# A nanobody against an archaeal DUF192 protein

The target is a DUF192 domain-containing protein from Archaea. Its site combines a helical stretch, loops rich in phenylalanine, and strands that contribute a histidine and another phenylalanine.

Target sequence: MIQNKTKNKILTDESKLLSNPWEQSKGLMFSKKKGDYGLIFDFGKERQVSLHMFFVFYSIDVLFLDSNKKVVDMKQGFKPFTTYTAKKRVKYVLELPNKVISLTNTSLGDLISIK

Starting nanobody (VHH): QVKLQESGGGLVQPGGSLRLSCASSVPLSSIIAMGWYRQAPGKQRELVAGIDRSGKTMYADSVKGRFTISRDDAKNTVFLQMNSLTTEDTAVYYCNAITFEGGKYKNYWGQGTQVTVSS

Here is the predicted structure of the unmutated complex.
Amino acid sequence: MIQNKTKNKILTDESKLLSNPWEQSKGLMFSKKKGDYGLIFDFGKERQVSLHMFFVFYSIDVLFLDSNKKVVDMKQGFKPFTTYTAKKRVKYVLELPNKVISLTNTSLGDLISIK
Amino acid sequence: QVKLQESGGGLVQPGGSLRLSCASSVPLSSIIAMGWYRQAPGKQRELVAGIDRSGKTMYADSVKGRFTISRDDAKNTVFLQMNSLTTEDTAVYYCNAITFEGGKYKNYWGQGTQVTVSS
Repeated sequence: MIQNKTKNKILTDESKLLSNPWEQSKGLMFSKKKGDYGLIFDFGKERQVSLHMFFVFYSIDVLFLDSNKKVVDMKQGFKPFTTYTAKKRVKYVLELPNKVISLTNTSLGDLISIK
Repeated sequence: QVKLQESGGGLVQPGGSLRLSCASSVPLSSIIAMGWYRQAPGKQRELVAGIDRSGKTMYADSVKGRFTISRDDAKNTVFLQMNSLTTEDTAVYYCNAITFEGGKYKNYWGQGTQVTVSS
């Protein structure tokens, strides 16, 4: 479960933690769209992070978290065929179903719980 | 830097076959995934097929069972075998490769090759 504690909203009910560099490089490539499912990237420390949406058929929303799990950057509607580099150094990235950020009113500075 | 050289496009009748090739200037083992996108006139570029370093493949639903993607690591080349072609397959086909270099993902495109299916 991934929850926005600040807004008291569930972002997704199901999630998978990717802490292994191999799993992180694959991300959503070659995957089918899932409704209420999130990928959690844990990089172990704050770092510069770049993402891609090649070999993916659908758009997603993305949250970028610092080591305190505070939202420091967001990418809504991250489309196939694009890349994105986080504007801040981050420890976590959450890849979420499209429109989850708008539906939960998630904003910069919100605190996220990953359970 | 990765350079991609496409070949094999052309004119074919409905029901016919074509084989596209994409030669890479670097070993395929250094590439996370390669594949083919296509763009028909007035439409957005769409994913057709992909293959990753382990040989795992994916296909758009519109081409499943008709198209086969494969790789030949010795030749640094990825192929797209296109069978049972229809006019709906007419498009420019682009080879694409994604790598992870210097802490960032990089994306490379070929020049595109025209496939025209016409009676």

Every structure and binding outcome here is computed, and none is measured. Numbering runs sequentially along each chain rather than by an antibody scheme. All mutations are in the binder, and each variant is built on and compared with the current lead, initially the starting nanobody.

## CDR2 and its neighbouring loops

Would the Ile32Thr/Met58Leu variant outcompete the starting nanobody? Yes, it is predicted to, and it becomes the current lead.

Leu58 in CDR2 keeps methionine's contacts with target Phe30, Phe55 and Phe57, and its branched hydrocarbon may fit these rings well. In CDR1, Ile32 rests against target Met29, whereas Thr32 only grazes Met29 and Ser25. Binder Lys56 gains a hydrogen bond to the target's Phe30 backbone, and binder Phe100 meets Ser25. Neither mutation can be credited alone.

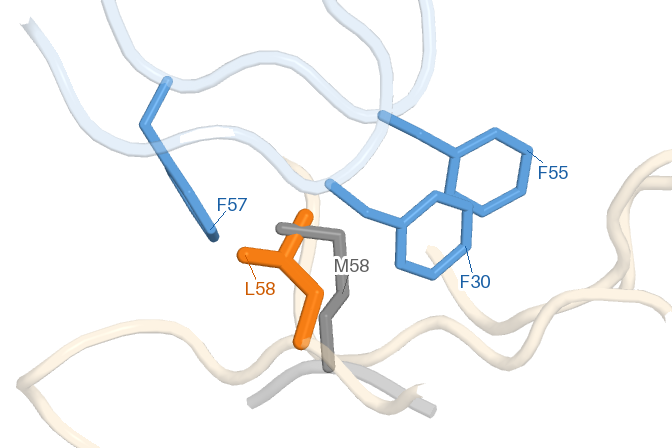
Met58Leu beside target Phe30, Phe55 and Phe57, with the old side chain gray, the new one orange and target residues blue. Here and below, any dashes link polar atoms that lie close in one sampled model; the text counts only contacts that most of the models share.

Can Leu58Gly/Tyr59Asp be regarded as beneficial for engaging the target? No, it is predicted to be detrimental, and it is dropped.

The variant cannot be placed reliably on the target. Glycine removes the side chain lying against target Phe30, Phe55 and Phe57, while aspartate puts a charge where binder Tyr59 brushes Phe57. Either could disfavor this nonpolar patch.

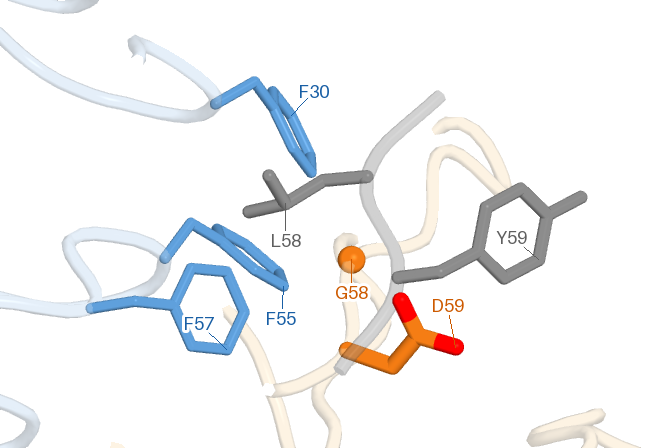
Leu58Gly/Tyr59Asp with target Phe30, Phe55 and Phe57.

Does Gly50Ala/Tyr105Glu make the binder less effective? Yes, far less by prediction, so the current lead stands.

Binder Gly50 lightly touches target Phe30 and Phe55, where an added methyl might crowd the interface, and binder Tyr105 leans on target His52. Without a dependable model of the new complex, the responsible mutation is unclear.

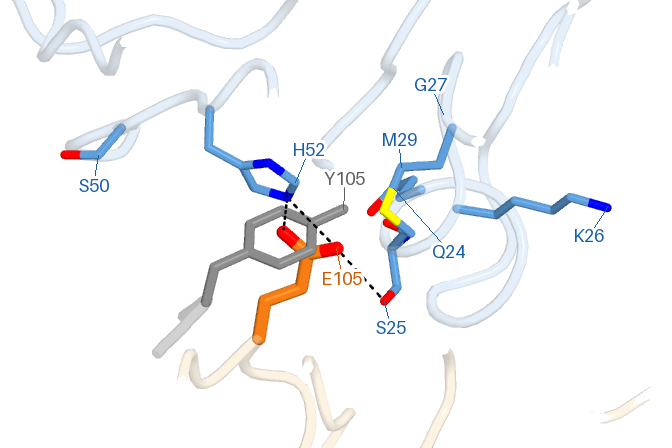
Tyr105Glu among target residues including Ser25, Lys26 and His52.

Assume Phe100Leu/Asn107Met is introduced. Is binding predicted to drop? No, it is predicted to stay about level, and the pair is not kept.

In CDR3, Leu100 preserves phenylalanine's contact with target Ser25. Met107 keeps asparagine's contact with target Phe54 and also reaches His52. Extra contact need not bring a net gain.

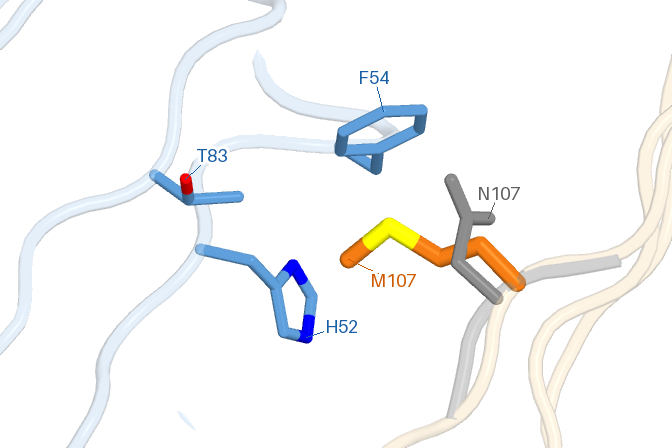
Asn107Met with target His52, Phe54 and Thr83.

Would Lys56Leu/Leu58Trp outcompete the current lead? No, it is expected to lose by a wide margin.

No trustworthy binding arrangement emerges. Leucine lacks the amino group that lysine can offer the target's Phe30 backbone, and tryptophan may be too bulky for the space beside Phe30, Phe55 and Phe57.

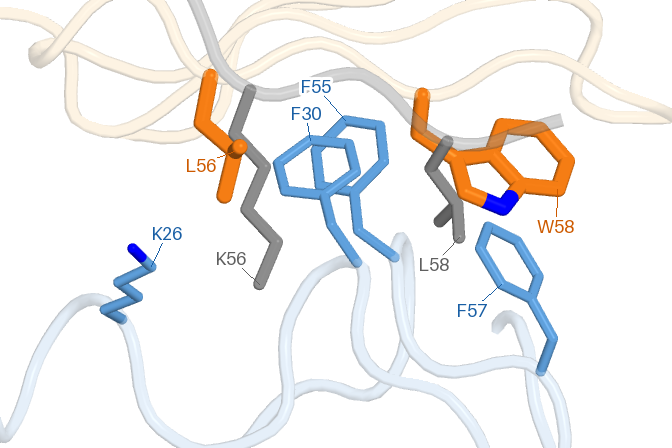
Lys56Leu/Leu58Trp with target Lys26, Phe30, Phe55 and Phe57.

Is Lys56Arg/Leu58Arg beneficial for engaging the target? No, it is computed to be highly detrimental and is discarded.

The bound geometry is uncertain. Arg56 could in principle still donate a hydrogen bond to target Phe30, but Arg58 brings a charge where leucine lies among aromatic rings. Burying that charge is a plausible cost, though the pair does not isolate it.

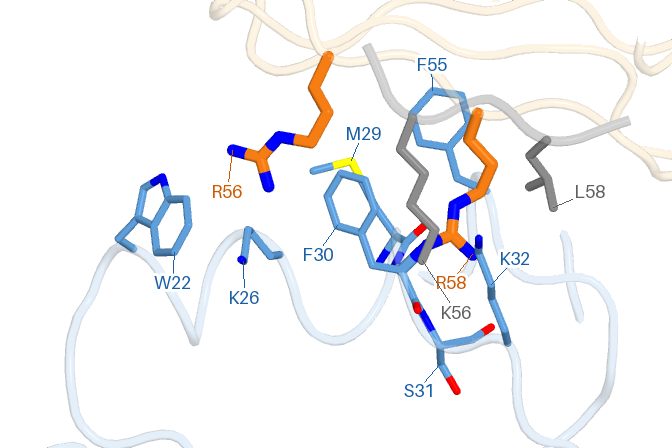
Lys56Arg/Leu58Arg among target residues including Lys26, Phe30 and Phe55.

## Around the target's aromatic loops

Does Asn96Met render the binder less effective? No, it is predicted to be more effective, and this variant becomes the current lead.

At the base of CDR3, Asn96 only skims target Phe54 and Phe55, whereas methionine settles against both. Binder Tyr37 and Asn107 lose their Phe54 contacts, yet this single mutation comes out ahead. A flexible nonpolar chain probably suits the rings better than an amide that needs hydrogen-bond partners.

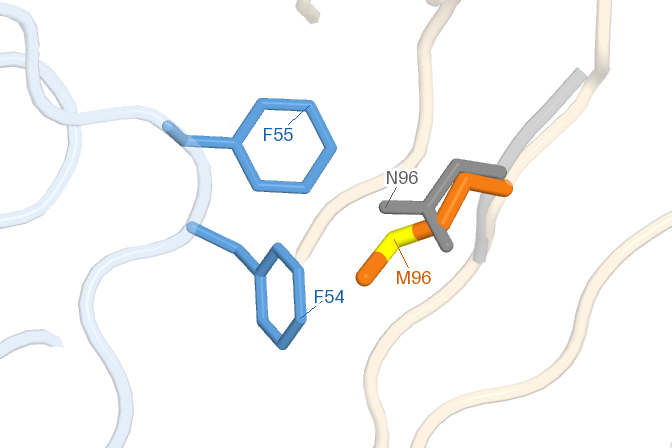
Asn96Met with target Phe54 and Phe55.

Suppose Ile51Val/Phe100Gln is introduced. Is binding predicted to drop? No, it is predicted to rise, and both mutations are carried forward.

Binder position 51 grazes target Phe30 before and after. Phe100 in the lead touches target Pro21 and Ser25, while glutamine keeps only Ser25, and binder Asn107 regains target Phe54. These contacts do not clearly explain the gain.

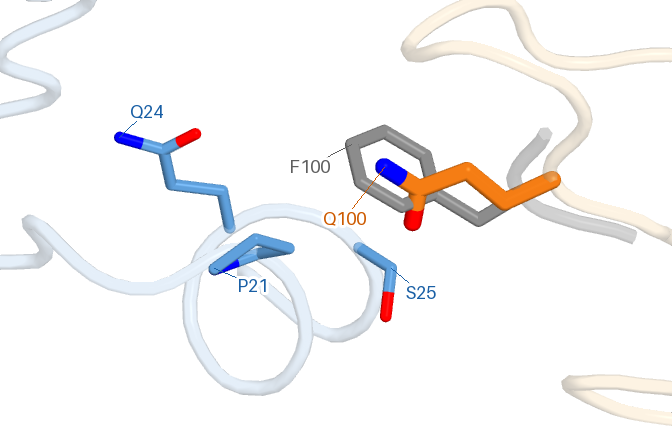
Phe100Gln with target Pro21, Gln24 and Ser25.

Would Ala33Gly/Gln100Leu outcompete the current lead? No, the prediction puts it far behind.

The model finds no convincing placement. In the lead, Ala33 nestles against target Met29, Phe30 and Phe55, and Gln100 meets target Ser25. Since leucine at 100 is tolerated in Phe100Leu/Asn107Met, suspicion falls on glycine, which removes a packed methyl and may loosen CDR1.

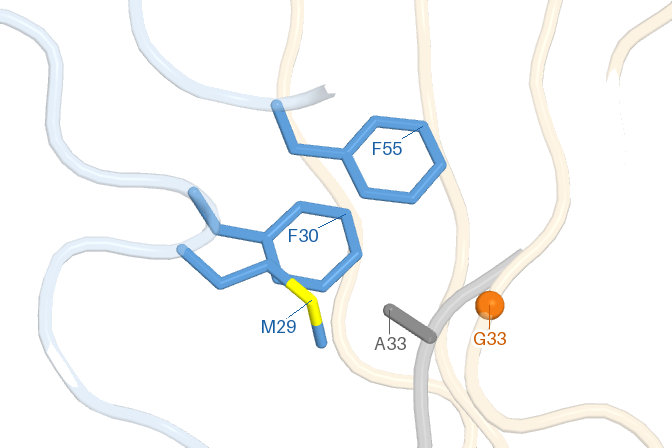
Ala33Gly with target Met29, Phe30 and Phe55.

Can Gly50Ser/Leu58Arg be considered beneficial? No, it is predicted to be strongly detrimental, and the lead is unchanged.

Its contacts cannot be assigned with confidence. Serine adds a polar group near target Phe30 and Phe55, and arginine again replaces the leucine facing those rings and Phe57. A repeat setback with a different partner suggests that arginine fits poorly at 58.

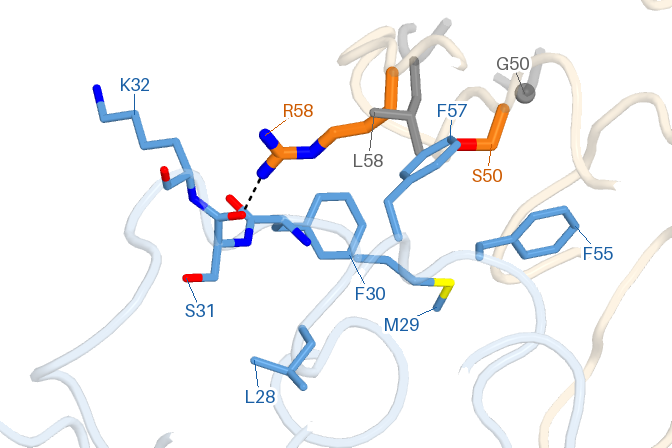
Gly50Ser/Leu58Arg among target residues including Phe30, Phe55 and Phe57.

Does Ala33Val/Leu58Lys leave the binder less effective? Yes, its expected binding is much poorer, and it is set aside.

Both original side chains touch target Phe30 and Phe55. Valine may overfill alanine's space, while lysine brings a charge to a nonpolar surface. No reliable structure is available to tell these explanations apart.

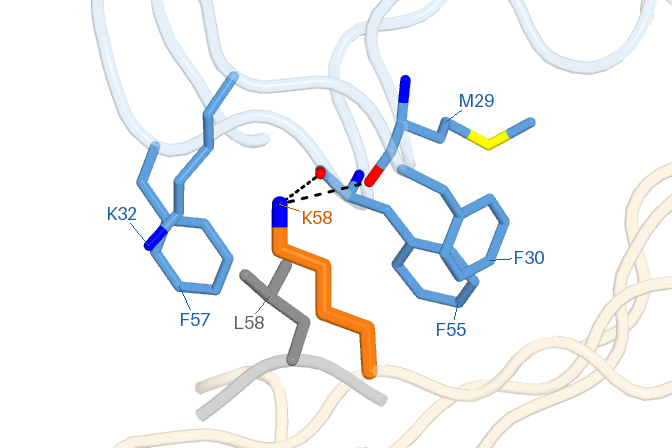
Leu58Lys with target Met29, Phe30, Lys32, Phe55 and Phe57.

## The target's helix and adjoining surface

Assume Gln100Leu/Tyr105Glu is introduced. Is binding predicted to fall? No, it is predicted to rise, making this the current lead.

Position 100 trades target Ser25 for Pro21 and Trp22, natural partners for leucine. Where Tyr105 rests on target His52, Glu105 hydrogen-bonds to both His52 and Ser25. Binder Thr32 gains a hydrogen bond to Ser25 and contact with target Lys26, and binder Ile98 reaches target Met29, while binder Asn107 leaves Phe54.

Both mutations also occur in earlier losing pairs. That points toward Gly50Ala and Ala33Gly as the liabilities there, although the surrounding sequences differ.

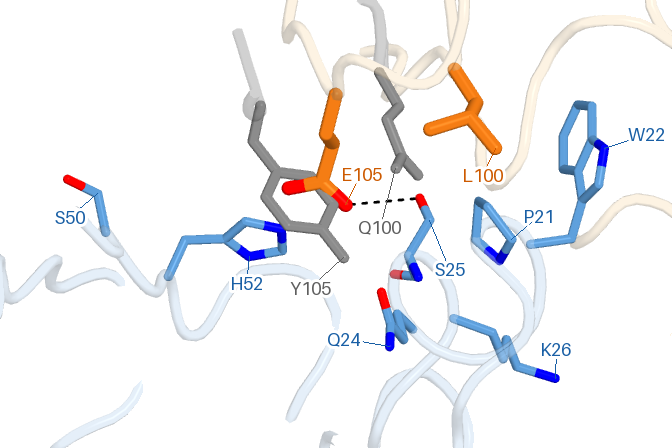
Gln100Leu/Tyr105Glu among target residues including Pro21, Trp22, Ser25 and His52.

Would Ile98Tyr outcompete the current lead? No, it is predicted to lose heavily.

Ile98 in CDR3 lies against target Met29, Phe54 and Phe55. Tyrosine keeps Met29, reaches His52 and hydrogen-bonds to the Ser25 backbone, but abandons the phenylalanines. Binder Thr32 also loses its Ser25 hydrogen bond and its packing against Ser25 and Lys26. The new bond apparently cannot repay those losses.

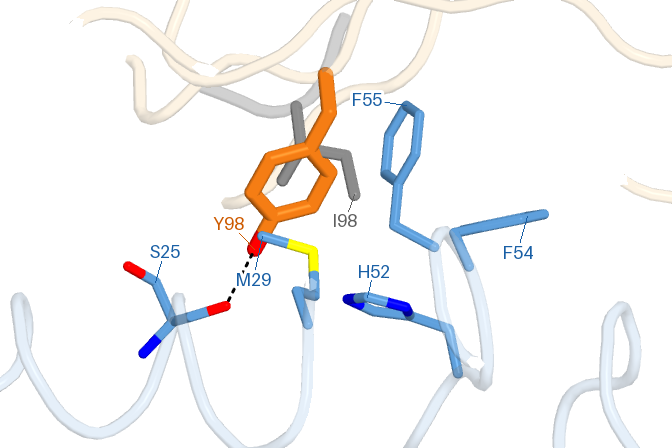
Ile98Tyr with target Ser25, Met29, His52, Phe54 and Phe55.

Can Thr32Leu/Leu100Trp be regarded as beneficial? No, it is modelled as detrimental and is not adopted.

Leu32 touches target Trp22 but gives up threonine's hydrogen bond to Ser25 and its fit against Ser25, Lys26 and Met29. Trp100 retains target Pro21 and Trp22 and adds Ser25, while binder Glu105 gains packing against target His52. Losing the small polar residue may outweigh these additions.

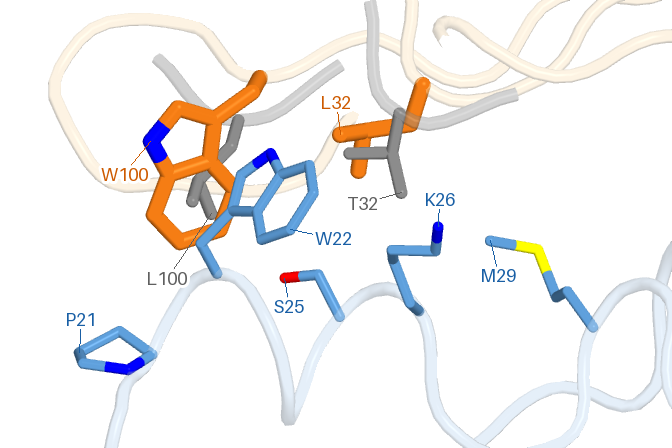
Thr32Leu/Leu100Trp with target Pro21, Trp22, Ser25, Lys26 and Met29.

Does Lys56Tyr/Glu105Ala render the binder less effective? Yes, predicted binding is far worse, and the current lead stays.

Tyr56 still touches target Phe30 but lacks lysine's hydrogen bond to its backbone. Ala105 scarcely reaches target Ser25 and His52, glutamate's hydrogen-bond partners. The lost polar interactions are the likely cause, with each mutation's share unknown.

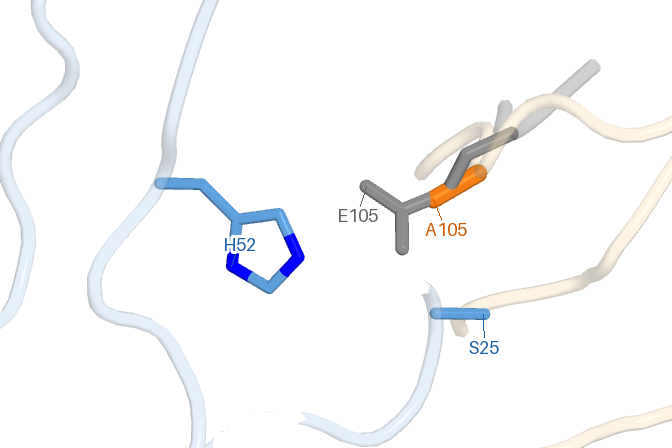
Glu105Ala with target Ser25 and His52.

Suppose Ala33Val/Leu100Ile is introduced. Is binding predicted to drop? Yes, it is predicted to drop sharply, so the pair is rejected.

Val33 keeps alanine's contacts with target Met29, Phe30 and Phe55, and Ile100 adds target Ser25 to Pro21 and Trp22. However, binder Lys56 loses its backbone hydrogen bond to Phe30, and binder Thr32 exchanges target Lys26 for Trp22. Valine may push the surfaces out of register, which would fit both variants containing it.

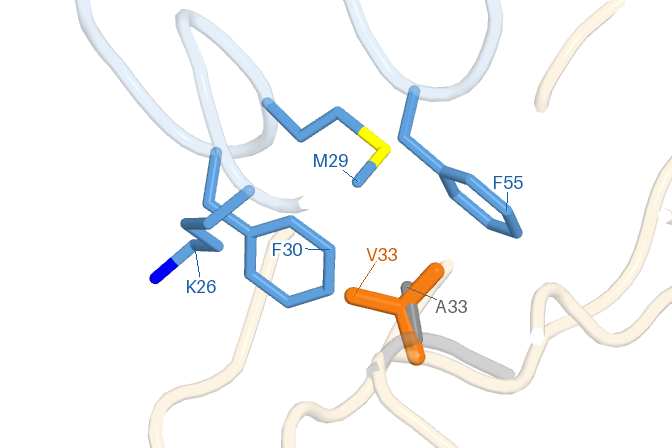
Ala33Val with target Lys26, Met29, Phe30 and Phe55.

## The whole interface

The best design overall carries Ile32Thr/Ile51Val/Met58Leu/Asn96Met/Phe100Leu/Tyr105Glu and is predicted to bind far better than the start, with a confidently modelled interface.

Final sequence: QVKLQESGGGLVQPGGSLRLSCASSVPLSSITAMGWYRQAPGKQRELVAGVDRSGKTLYADSVKGRFTISRDDAKNTVFLQMNSLTTEDTAVYYCMAITLEGGKEKNYWGQGTQVTVSS

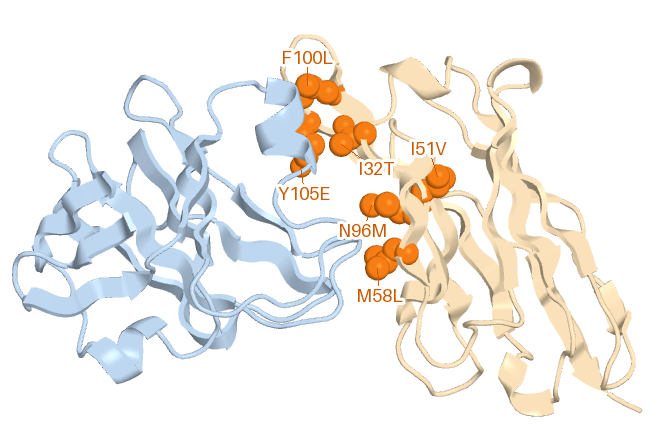
The final complex, with the target pale blue, the binder pale orange and side chains that differ from the start as orange spheres.

The predictions favor closely fitted nonpolar side chains against the target's aromatic loops: small Ala33, medium-sized Leu58 and Ile98, and flexible Met96. The binder's framework extends this surface through Tyr37, Leu47 and Trp109, with Tyr37 also hydrogen-bonding to the target's Phe55 backbone, though these positions are never varied.

Around that core, they favor binder Leu100 against target Pro21 and Trp22, together with specific polar partners: Thr32 for target Ser25, Glu105 for target Ser25 and His52, and Lys56 for the target's Phe30 backbone. The unchanged binder Asp52 adds a modelled salt bridge to target Lys26.

They disfavor tyrosine at 98 and, on evidence from paired mutations, glycine or valine at 33, a side chain at 50, and glycine, tryptophan or a positive charge at 58. They also argue against giving up the surrounding hydrogen bonds for more hydrophobic contact.